# Substitutions in a nanobody directed at a Clostridiaceae dihydrofolate reductase

The target was dihydrofolate reductase from a Clostridiaceae bacterium, an enzyme that reduces dihydrofolate to tetrahydrofolate.

Target sequence: MIAIVNTDLNWGIGKEGDLQVHISNDLKRFKELTTGKVIIYGSKTLETYPKQKALPNRHNIILSRRQELIVENAEIVHTIKDLLKRIDQLKEEKNYKDNDFIVVGGESIYKQLLPYCTACYVTKMQIELEADAYFPNLNELSDWSLESESEKYFDSKNQIYYSFLIYKKVKEQ

The binder was a 115-residue nanobody (VHH), numbered sequentially along its chain rather than by an antibody scheme.

Starting binder: QVQLQESGGGLVQPGGSLRLSCAASGSIRSLLAMGWYRQPPGKQREWVATIFRNGKTNYADSVKGRFAISRDNAKNTVYLQMNDLKPEDTAVYYCNAADSRTVSWGQGTQVTVSS

Here is the predicted structure of the unmutated complex.
Amino acid sequence: MIAIVNTDLNWGIGKEGDLQVHISNDLKRFKELTTGKVIIYGSKTLETYPKQKALPNRHNIILSRRQELIVENAEIVHTIKDLLKRIDQLKEEKNYKDNDFIVVGGESIYKQLLPYCTACYVTKMQIELEADAYFPNLNELSDWSLESESEKYFDSKNQIYYSFLIYKKVKEQ
Amino acid sequence: QVQLQESGGGLVQPGGSLRLSCAASGSIRSLLAMGWYRQPPGKQREWVATIFRNGKTNYADSVKGRFAISRDNAKNTVYLQMNDLKPEDTAVYYCNAADSRTVSWGQGTQVTVSS
Repeated sequence: MIAIVNTDLNWGIGKEGDLQVHISNDLKRFKELTTGKVIIYGSKTLETYPKQKALPNRHNIILSRRQELIVENAEIVHTIKDLLKRIDQLKEEKNYKDNDFIVVGGESIYKQLLPYCTACYVTKMQIELEADAYFPNLNELSDWSLESESEKYFDSKNQIYYSFLIYKKVKEQ
Repeated sequence: QVQLQESGGGLVQPGGSLRLSCAASGSIRSLLAMGWYRQPPGKQREWVATIFRNGKTNYADSVKGRFAISRDNAKNTVYLQMNDLKPEDTAVYYCNAADSRTVSWGQGTQVTVSS
């Protein structure tokens, strides 16, 4: 399982249930990395998607405690235990690999599922923005290390520099 | 989208002080974050300071204890008080303002620290 996240300078990921800003190249990268894969997210993240619908060309799994929740073209799971069981079934039935399961938000889902992730793909924006939702600061976690950092890109619409980082889980001996 | 205009830049000797102002074209009361960034000669723009709607502030390590950001909602203005200026503080200073989806930038004001 891997995580994909966009953050500001201080690991902020959202404000009032949405992204702080939208960067077109980052949205394109998200589509390229997740197409044909399994994405895992909470009901608040669904509310940020176009028309509040499951994303096309991906297997959508929504982790929600709401027993009555029904979403067209998505699976609903209510617990992490049921999610992990469903992941094992999908690996056997659909020949998915571990890294084909991608956590895409929000804050609660990232925090609950980070222990099950082996890599985090982080878009780091070189700006500090208001946030009420955060991704764990991987630089403060001893079991995570920065593996790679791209060159800096520039988003001309928002006038923001950003880069793509890959963090990998490091097991202590 | 709010329009921003910086002012207060100029030439100052090392150890001197300047106060930058960032005037907004409308109310800043609802803006989530406002900040200062600078572009030194031949370098990329870098973060300097942020002030949030609730008044919390953050600073880059290179300016902590020397610079102070503040906002005046009644005047729709954000300030950067720069004290103990050094040659490495020479840059074009930009302010920004962010709401939930958009970021607006000013045109910049030149600060030159030279003897």

The site consisted mostly of target loops. In the starting complex, the target stretch I127, E128, L129 and E130 met all three binder CDRs and framework residue Y37. CDR3 also reached target D18 and H22, while other framework residues lay against target L9, K152, N158, Q159 and Y161.

All structures were computed, as was every judgment of whether binding rose, fell or held, and nothing was measured. Each step made one or more substitutions in the incumbent, the best design up to that point, and was compared with it.

## 1. T50Q+F52N+T102G

In the binder's CDR2, T50 packed against target E128, and F52 against E128, L129 and E130. T102, in CDR3, only grazed target N158. Given T50Q+F52N+T102G, the variant was expected to fall far short of the incumbent in binding, and it was discarded.

No reliable binding arrangement emerged. Replacing a broad aromatic ring with a small amide may have removed important packing, but the three substitutions could not be assessed separately.

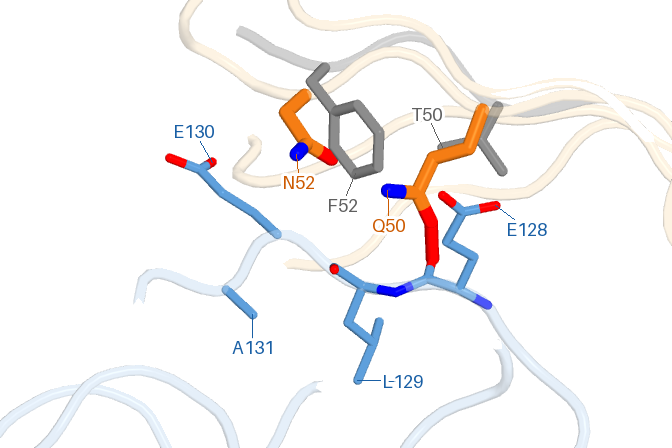
Binder substitutions F52N and T50Q beside target E128, L129, E130 and A131, with old side chains in gray, new ones in orange and target residues in blue. These views use one predicted model apiece and draw its polar contacts as dashes; the text follows the consensus of the predictions, so the two can differ.

## 2. A33Q

Binder A33, in CDR1, lay at the edge of contact with target E128, L129 and E130. With A33Q in place, the binder was predicted to bind much worse, and the starting design was retained.

The variant could not be placed on the target with confidence. Glutamine needs more room than alanine and may have been hard to accommodate in this background, although no contacts were available to show it.

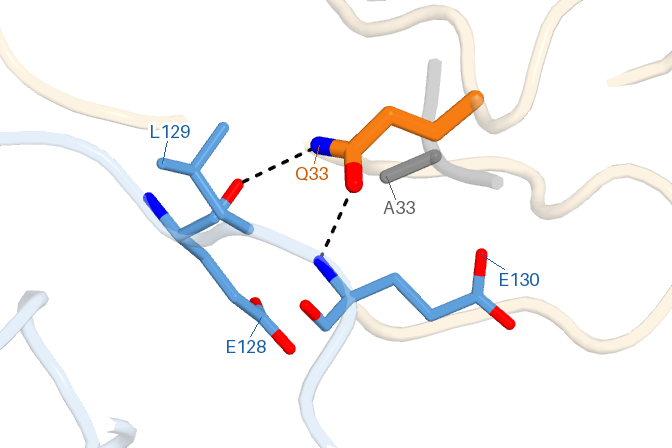
Binder substitution A33Q with target E128, L129 and E130.

## 3. S100R

Binder S100, in CDR3, made only marginal contact with target L19 and Q20. The model estimated that S100R boosted binding, and the variant became the incumbent.

R100 formed a salt bridge with target E16. The long, positively charged side chain reached a carboxylate that serine had not engaged, which probably accounted for the gain.

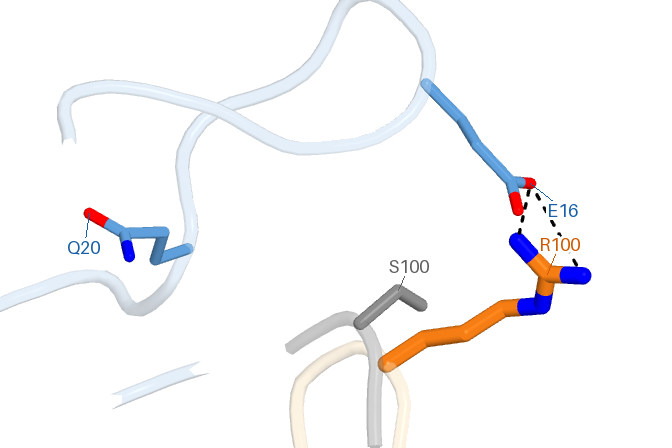
Binder substitution S100R with target E16 and Q20.

## 4. F52Y

In the new incumbent, binder F52 rested on target E128 and E130. Following F52Y, the complex showed severely impaired predicted binding, and the substitution was set aside.

Y52 hydrogen-bonded to E128 and packed on E130, but no longer packed on E128. Binder L32 also lost its packing on E130, while W47 gained a hydrogen bond to E128 and V103 gained packing and a backbone hydrogen bond with target N158. The added hydroxyl may have shifted how the binder sat, but this mixture of gains and losses did not explain so large a decline.

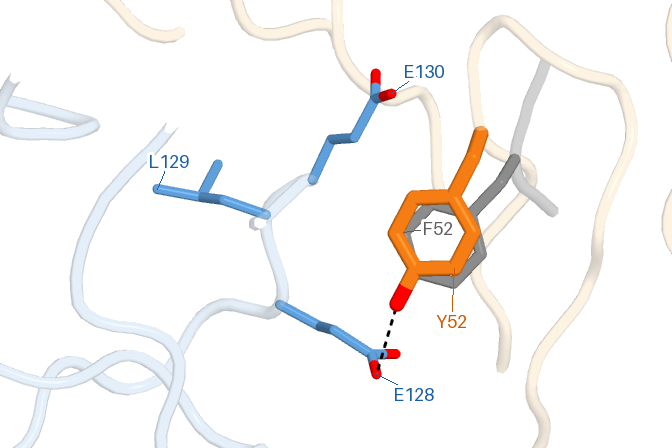
Binder substitution F52Y with target E128, L129 and E130.

## 5. A33Q

A33Q was next made in the design carrying R100, where binder A33 just brushed target E130. Given this substitution, the variant was expected to roughly equal the incumbent in binding, and it was not adopted.

Q33 hydrogen-bonded to the backbone of E128 and E130 and packed on L129. A glutamine amide can both donate and accept hydrogen bonds, which suits exposed backbone, yet these contacts brought no net benefit here. The contrast with step 2 showed that the predicted effect depended on the rest of the binder.

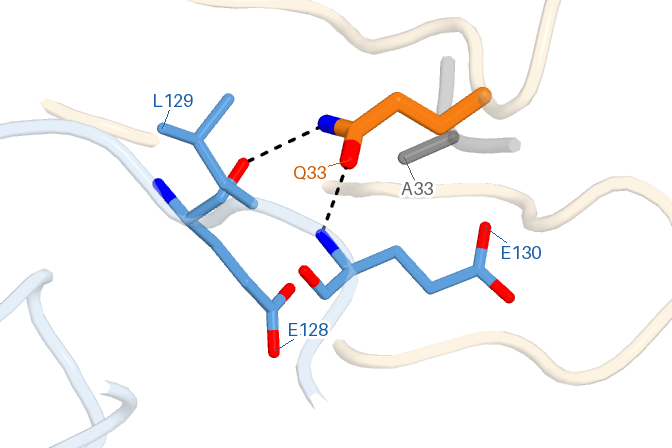
Binder substitution A33Q with target E128, L129 and E130.

## 6. A98V

Binder A98, in CDR3, was scarcely in contact with target L129. With A98V in place, the binder was predicted to bind worse, so the incumbent stood.

V98 packed on L129. Valine is a chemically reasonable partner for leucine, and the new contact offered no explanation for the loss.

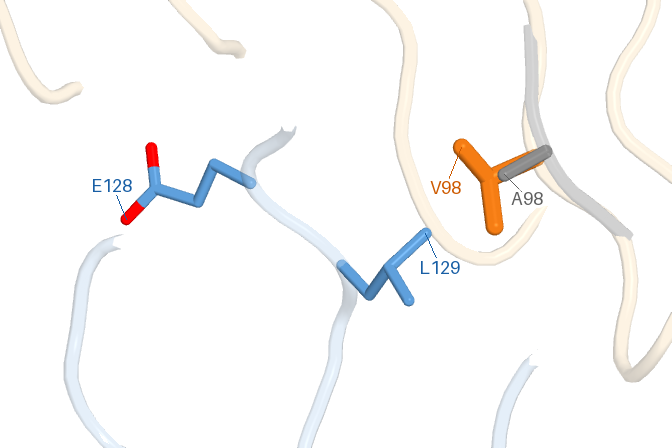
Binder substitution A98V with target E128 and L129.

## 7. T50N+F52N+R101L

Binder T50 packed on and hydrogen-bonded to target E128, F52 covered E128 and E130, and R101 in CDR3 packed on and formed a salt bridge with target D18. The model estimated that T50N+F52N+R101L greatly diminished binding, and none of the three was kept.

The complex had no dependable geometry. The set removed both an aromatic surface and a charge pair, and either loss, or the change at position 50, could have contributed.

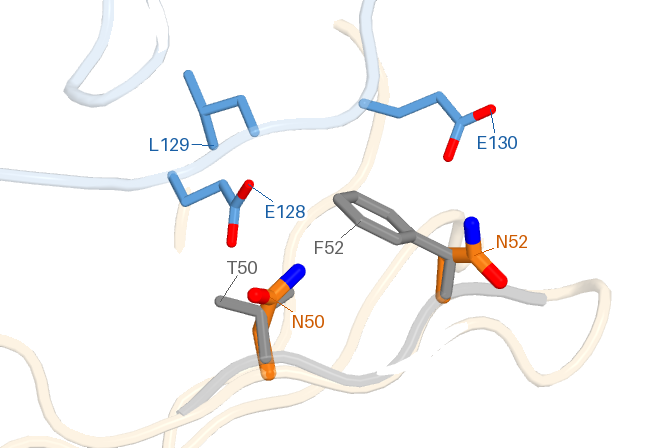
Binder substitutions F52N and T50N, overlaid on the earlier design's pose, with target E128, L129 and E130.

## 8. T50M+F52G+R101K

The same binder positions were changed again: T50 at target E128, F52 at E128 and E130, and R101 at D18. Following T50M+F52G+R101K, the complex showed much weaker predicted binding, and the variant was rejected.

Its placement on the target was uncertain. Lysine preserved the positive charge, but methionine lacked the threonine hydroxyl and glycine left no side chain at position 52. Lost CDR2 contacts with the acidic loop were therefore a plausible, though untested, cause.

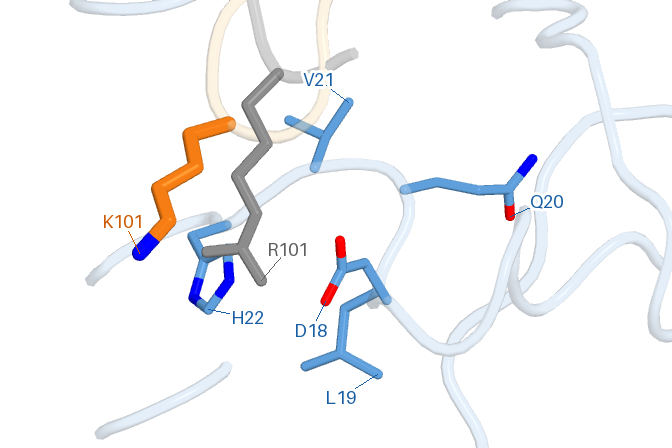
Binder substitution R101K with target D18, L19, Q20, V21 and H22.

## 9. L32R+T50R+F52H

Binder L32, in CDR1, lay against target K15 and E130, while T50 and F52 held their contacts with E128 and E130. Given L32R+T50R+F52H, the variant was expected to bind far less well than the incumbent, which stayed in place.

No convincing complex was obtained. Arginines might seem suited to two glutamates, but their bulk may not have fitted, and R32 could have approached the like-charged K15. Histidine also offered a smaller, more polar ring than phenylalanine.

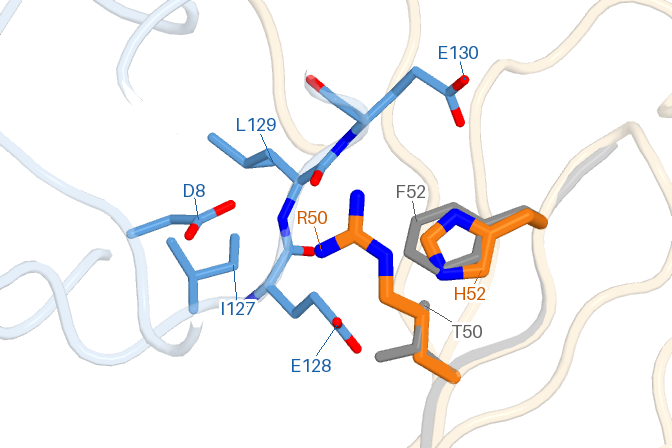
Binder substitutions T50R and F52H, overlaid on the earlier design's pose, with target D8, I127, E128, L129 and E130.

## 10. T50D+N58R+R100G

Binder T50 and N58, both in CDR2, each packed on and hydrogen-bonded to target E128, and R100 paired with target E16. With T50D+N58R+R100G in place, the binder was predicted to bind far worse, and the set was dropped.

The binding mode was left unresolved. Aspartate would have put a negative charge beside E128, and glycine removed the arginine gained in step 3. Both were plausible liabilities, and the effect of R58 could not be separated from them.

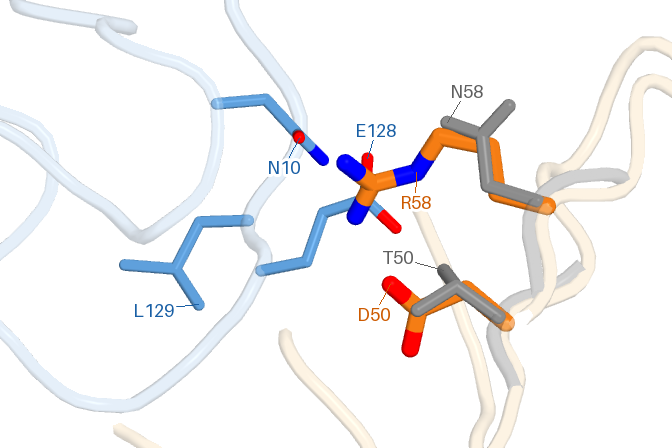
Binder substitutions N58R and T50D, overlaid on the earlier design's pose, with target N10, E128 and L129.

## 11. A33G+R101K+V103D

Binder A33 lightly touched target E130, R101 was paired with target D18, and V103 in CDR3 packed on target I127. The model estimated that A33G+R101K+V103D sharply diminished binding, leaving the incumbent unchanged.

No trustworthy pose was found. Burying a carboxylate against isoleucine is generally costly, which made V103D a likely contributor, although it was not tested alone.

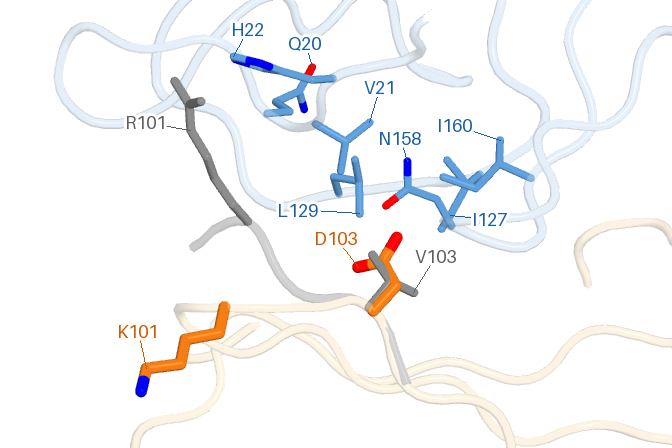
Binder substitutions V103D and R101K, overlaid on the earlier design's pose, with target Q20, V21, H22, I127, L129, N158 and I160.

## 12. A33Q+F52Y+A98V

Three substitutions already tried singly were combined. Binder A33 and A98 had only glancing contact with target E130 and L129, respectively, and F52 packed on E128 and E130. Following A33Q+F52Y+A98V, the complex showed improved predicted binding, and all three joined R100 in a new incumbent.

Q33 hydrogen-bonded to the backbone of E128 and E130, and both Q33 and V98 packed on L129. Y52 hydrogen-bonded to E128 and, unlike in step 4, packed on both glutamates. Elsewhere, binder R53 gained a salt bridge with E130 while nearing the like-charged target K15, and R101 bonded to the backbone of target L19. Binder L32 lost its packing on E130, T50 its packing on E128, and N58 its hydrogen bond to E128.

On the same incumbent, these substitutions had been neutral or harmful individually. The gain thus appeared cooperative, perhaps because together they settled the binder into a slightly different fit around the loop.

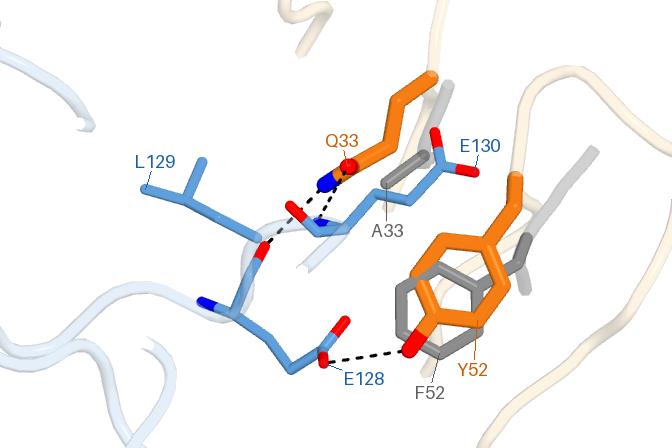
Binder substitutions F52Y and A33Q with target E128, L129 and E130.

## 13. R53D

Binder R53, in CDR2, formed salt bridges with target E16 and E130 and lay close to target K15. Given R53D, the variant was expected to fall short of the incumbent in binding, and arginine was retained.

D53 sat near the like-charged E130, and binder V98 lost its packing on L129. Reversing the charge removed the unfavorable approach to K15, but that was apparently outweighed by trading two attractions for a repulsion.

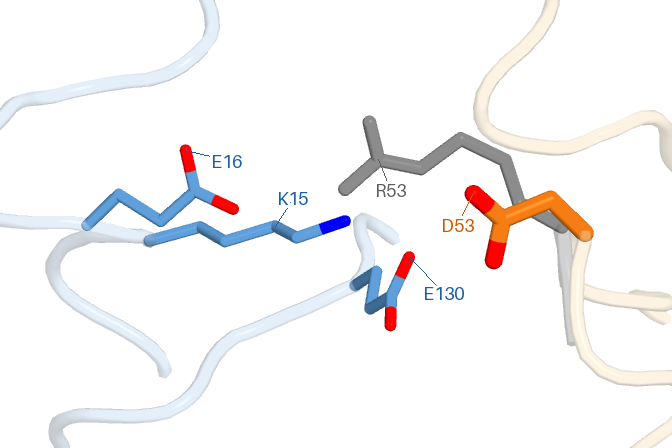
Binder substitution R53D with target K15, E16 and E130.

## 14. T102G

Binder T102, in CDR3, had no persistent contact with the target. With T102G in place, the binder was predicted to bind better, and this variant became the incumbent.

G102 itself only skimmed target N158, but binder V103 gained a backbone hydrogen bond to N158, and framework W105 packed on target I160. R53 moved away from K15 and lost its salt bridge with E130, and R101 lost its salt bridge with D18. Glycine's small size and flexibility may have let the end of CDR3 lie closer to the target. The result also suggested that the loss in step 1 had come from its CDR2 substitutions, although the backgrounds differed.

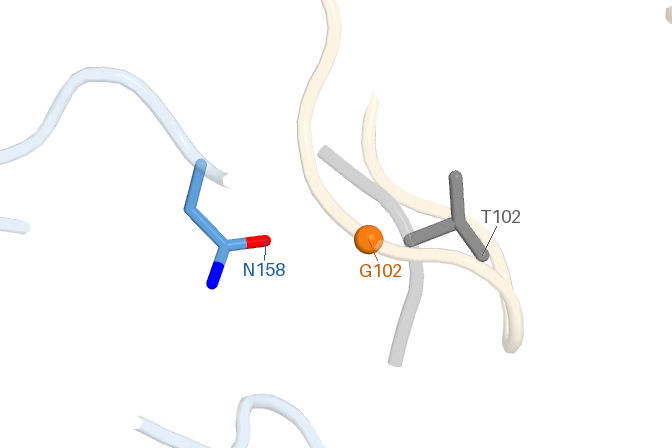
Binder substitution T102G with target N158.

## 15. Q33H+N54H+V103Q

Binder Q33 bonded to the backbone of target E128 and E130 and packed on L129, while N54 in CDR2 grazed E130. V103 packed on target I127 and N158 and bonded to N158 through its backbone. The model estimated that Q33H+N54H+V103Q strongly diminished binding, and the variant was discarded.

No well-defined complex formed. Histidine may not have reproduced the glutamine's two backbone bonds, and position 103 again presented a polar group to I127, but no single cause could be assigned.

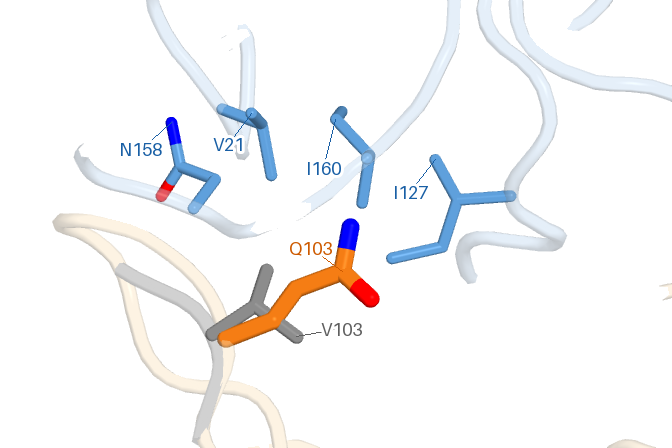
Binder substitution V103Q, overlaid on the earlier design's pose, with target V21, I127, N158 and I160.

## 16. Y52L

Binder Y52 hydrogen-bonded to target E128 and packed on E128 and E130. Following Y52L, the complex showed greatly impaired predicted binding, and tyrosine was kept.

L52 touched only E130, while binder T50 and N58 took up packing on E128. Farther away, V103 lost both contacts with target N158, and W105 lost its packing on I160. Leucine apparently could not span the two glutamates, and the disturbance seemed to spread across the interface.

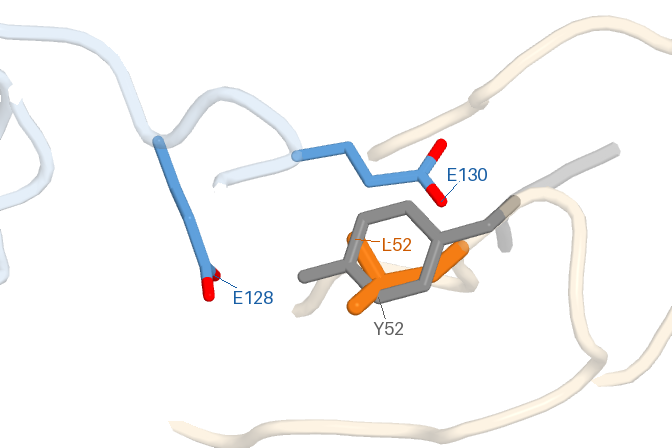
Binder substitution Y52L with target E128 and E130.

## 17. Y52F

Y52F restored the original binder residue, removing the hydroxyl from the ring that bonded to target E128 and lay across E128 and E130. Given this substitution, the variant was expected to bind less well than the incumbent, and it was not carried forward.

F52 still packed on both glutamates but lacked the hydrogen bond. Binder N58 gained packing on E128, and W105 lost contact with target I160. The decline was smaller than with leucine, suggesting that both ring and hydroxyl contributed in this background. Step 4 had shown the opposite preference, so tyrosine's advantage probably depended on the substitutions made since.

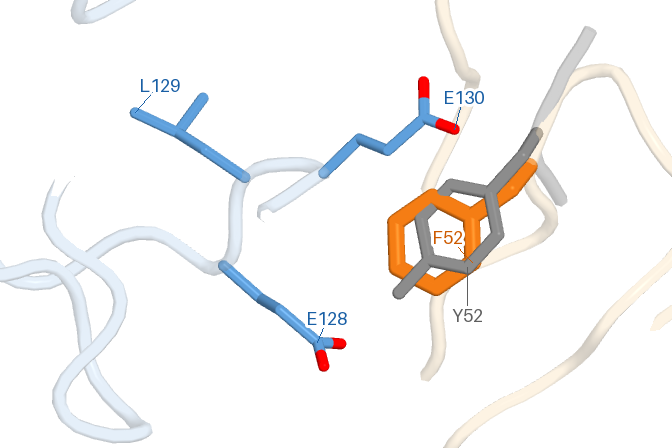
Binder substitution Y52F with target E128, L129 and E130.

## 18. V98Q

Binder V98 packed on target L129. With V98Q in place, the binder was predicted to bind far worse, and valine remained.

Q98 kept the L129 packing and hydrogen-bonded to the backbone of E130, while binder Q33 lost its own bond to that backbone. L32 regained packing on E130, but V103 and W105 lost their packing on target N158 and I160, respectively. The longer, polar side chain probably competed with Q33 and unsettled CDR3.

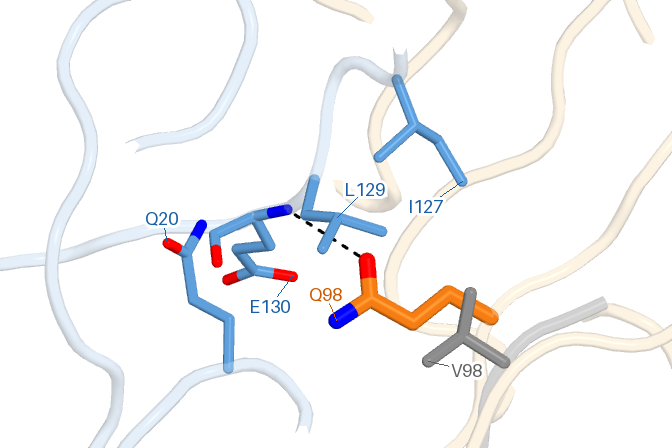
Binder substitution V98Q with target Q20, I127, L129 and E130.

## The resulting design

The best design was the one from step 14, carrying A33Q+F52Y+A98V+S100R+T102G. It was predicted to bind far better than the starting nanobody, with a confidently modelled interface.

Final binder: QVQLQESGGGLVQPGGSLRLSCAASGSIRSLLQMGWYRQPPGKQREWVATIYRNGKTNYADSVKGRFAISRDNAKNTVYLQMNDLKPEDTAVYYCNAVDRRGVSWGQGTQVTVSS

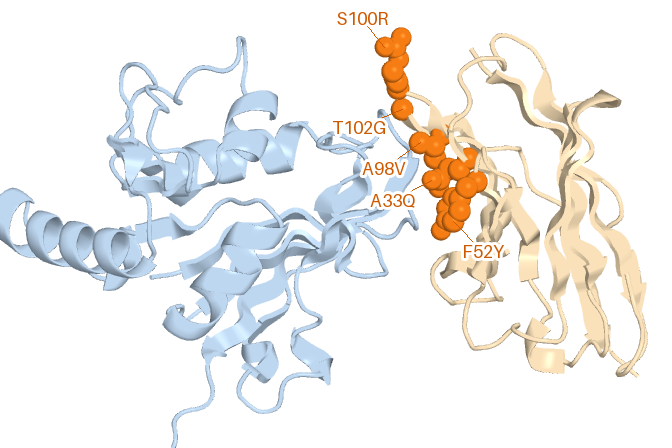
The whole final complex, with the target in pale blue, the binder in pale orange and side chains that differ from the start as orange spheres.

## What the predictions favored at this site

The predictions favored a close fit around target I127 to E130. This called for a binder amide at position 33 to bond to the loop backbone, a tyrosine at 52 to cover both glutamates and bond to E128, and a compact hydrophobic residue at 98 against L129. Q33, Y52 and V98 were favored as a set, since none helped when introduced alone. Binder T50 added a hydrogen bond to E128, and V103 supplied nonpolar packing on I127.

A second patch, target N158 to I160, was held by binder V103, W105 and R45, largely through backbone hydrogen bonds, and appeared to benefit from glycine at 102. Framework residues completed the interface, with Y37 at target I127 and E128, W47 at L9 and E128, and Q44 at K152. Arginine was preferred over serine at binder position 100 and over aspartate at 53, although neither arginine's salt bridges were among the final design's main contacts.

The predictions disfavored an acidic residue at binder position 53, glutamine at 98 and loss of the aromatic ring at 52. Replacing T50 or making position 103 polar also accompanied large predicted losses, but only alongside other substitutions, so those two cautions were less certain.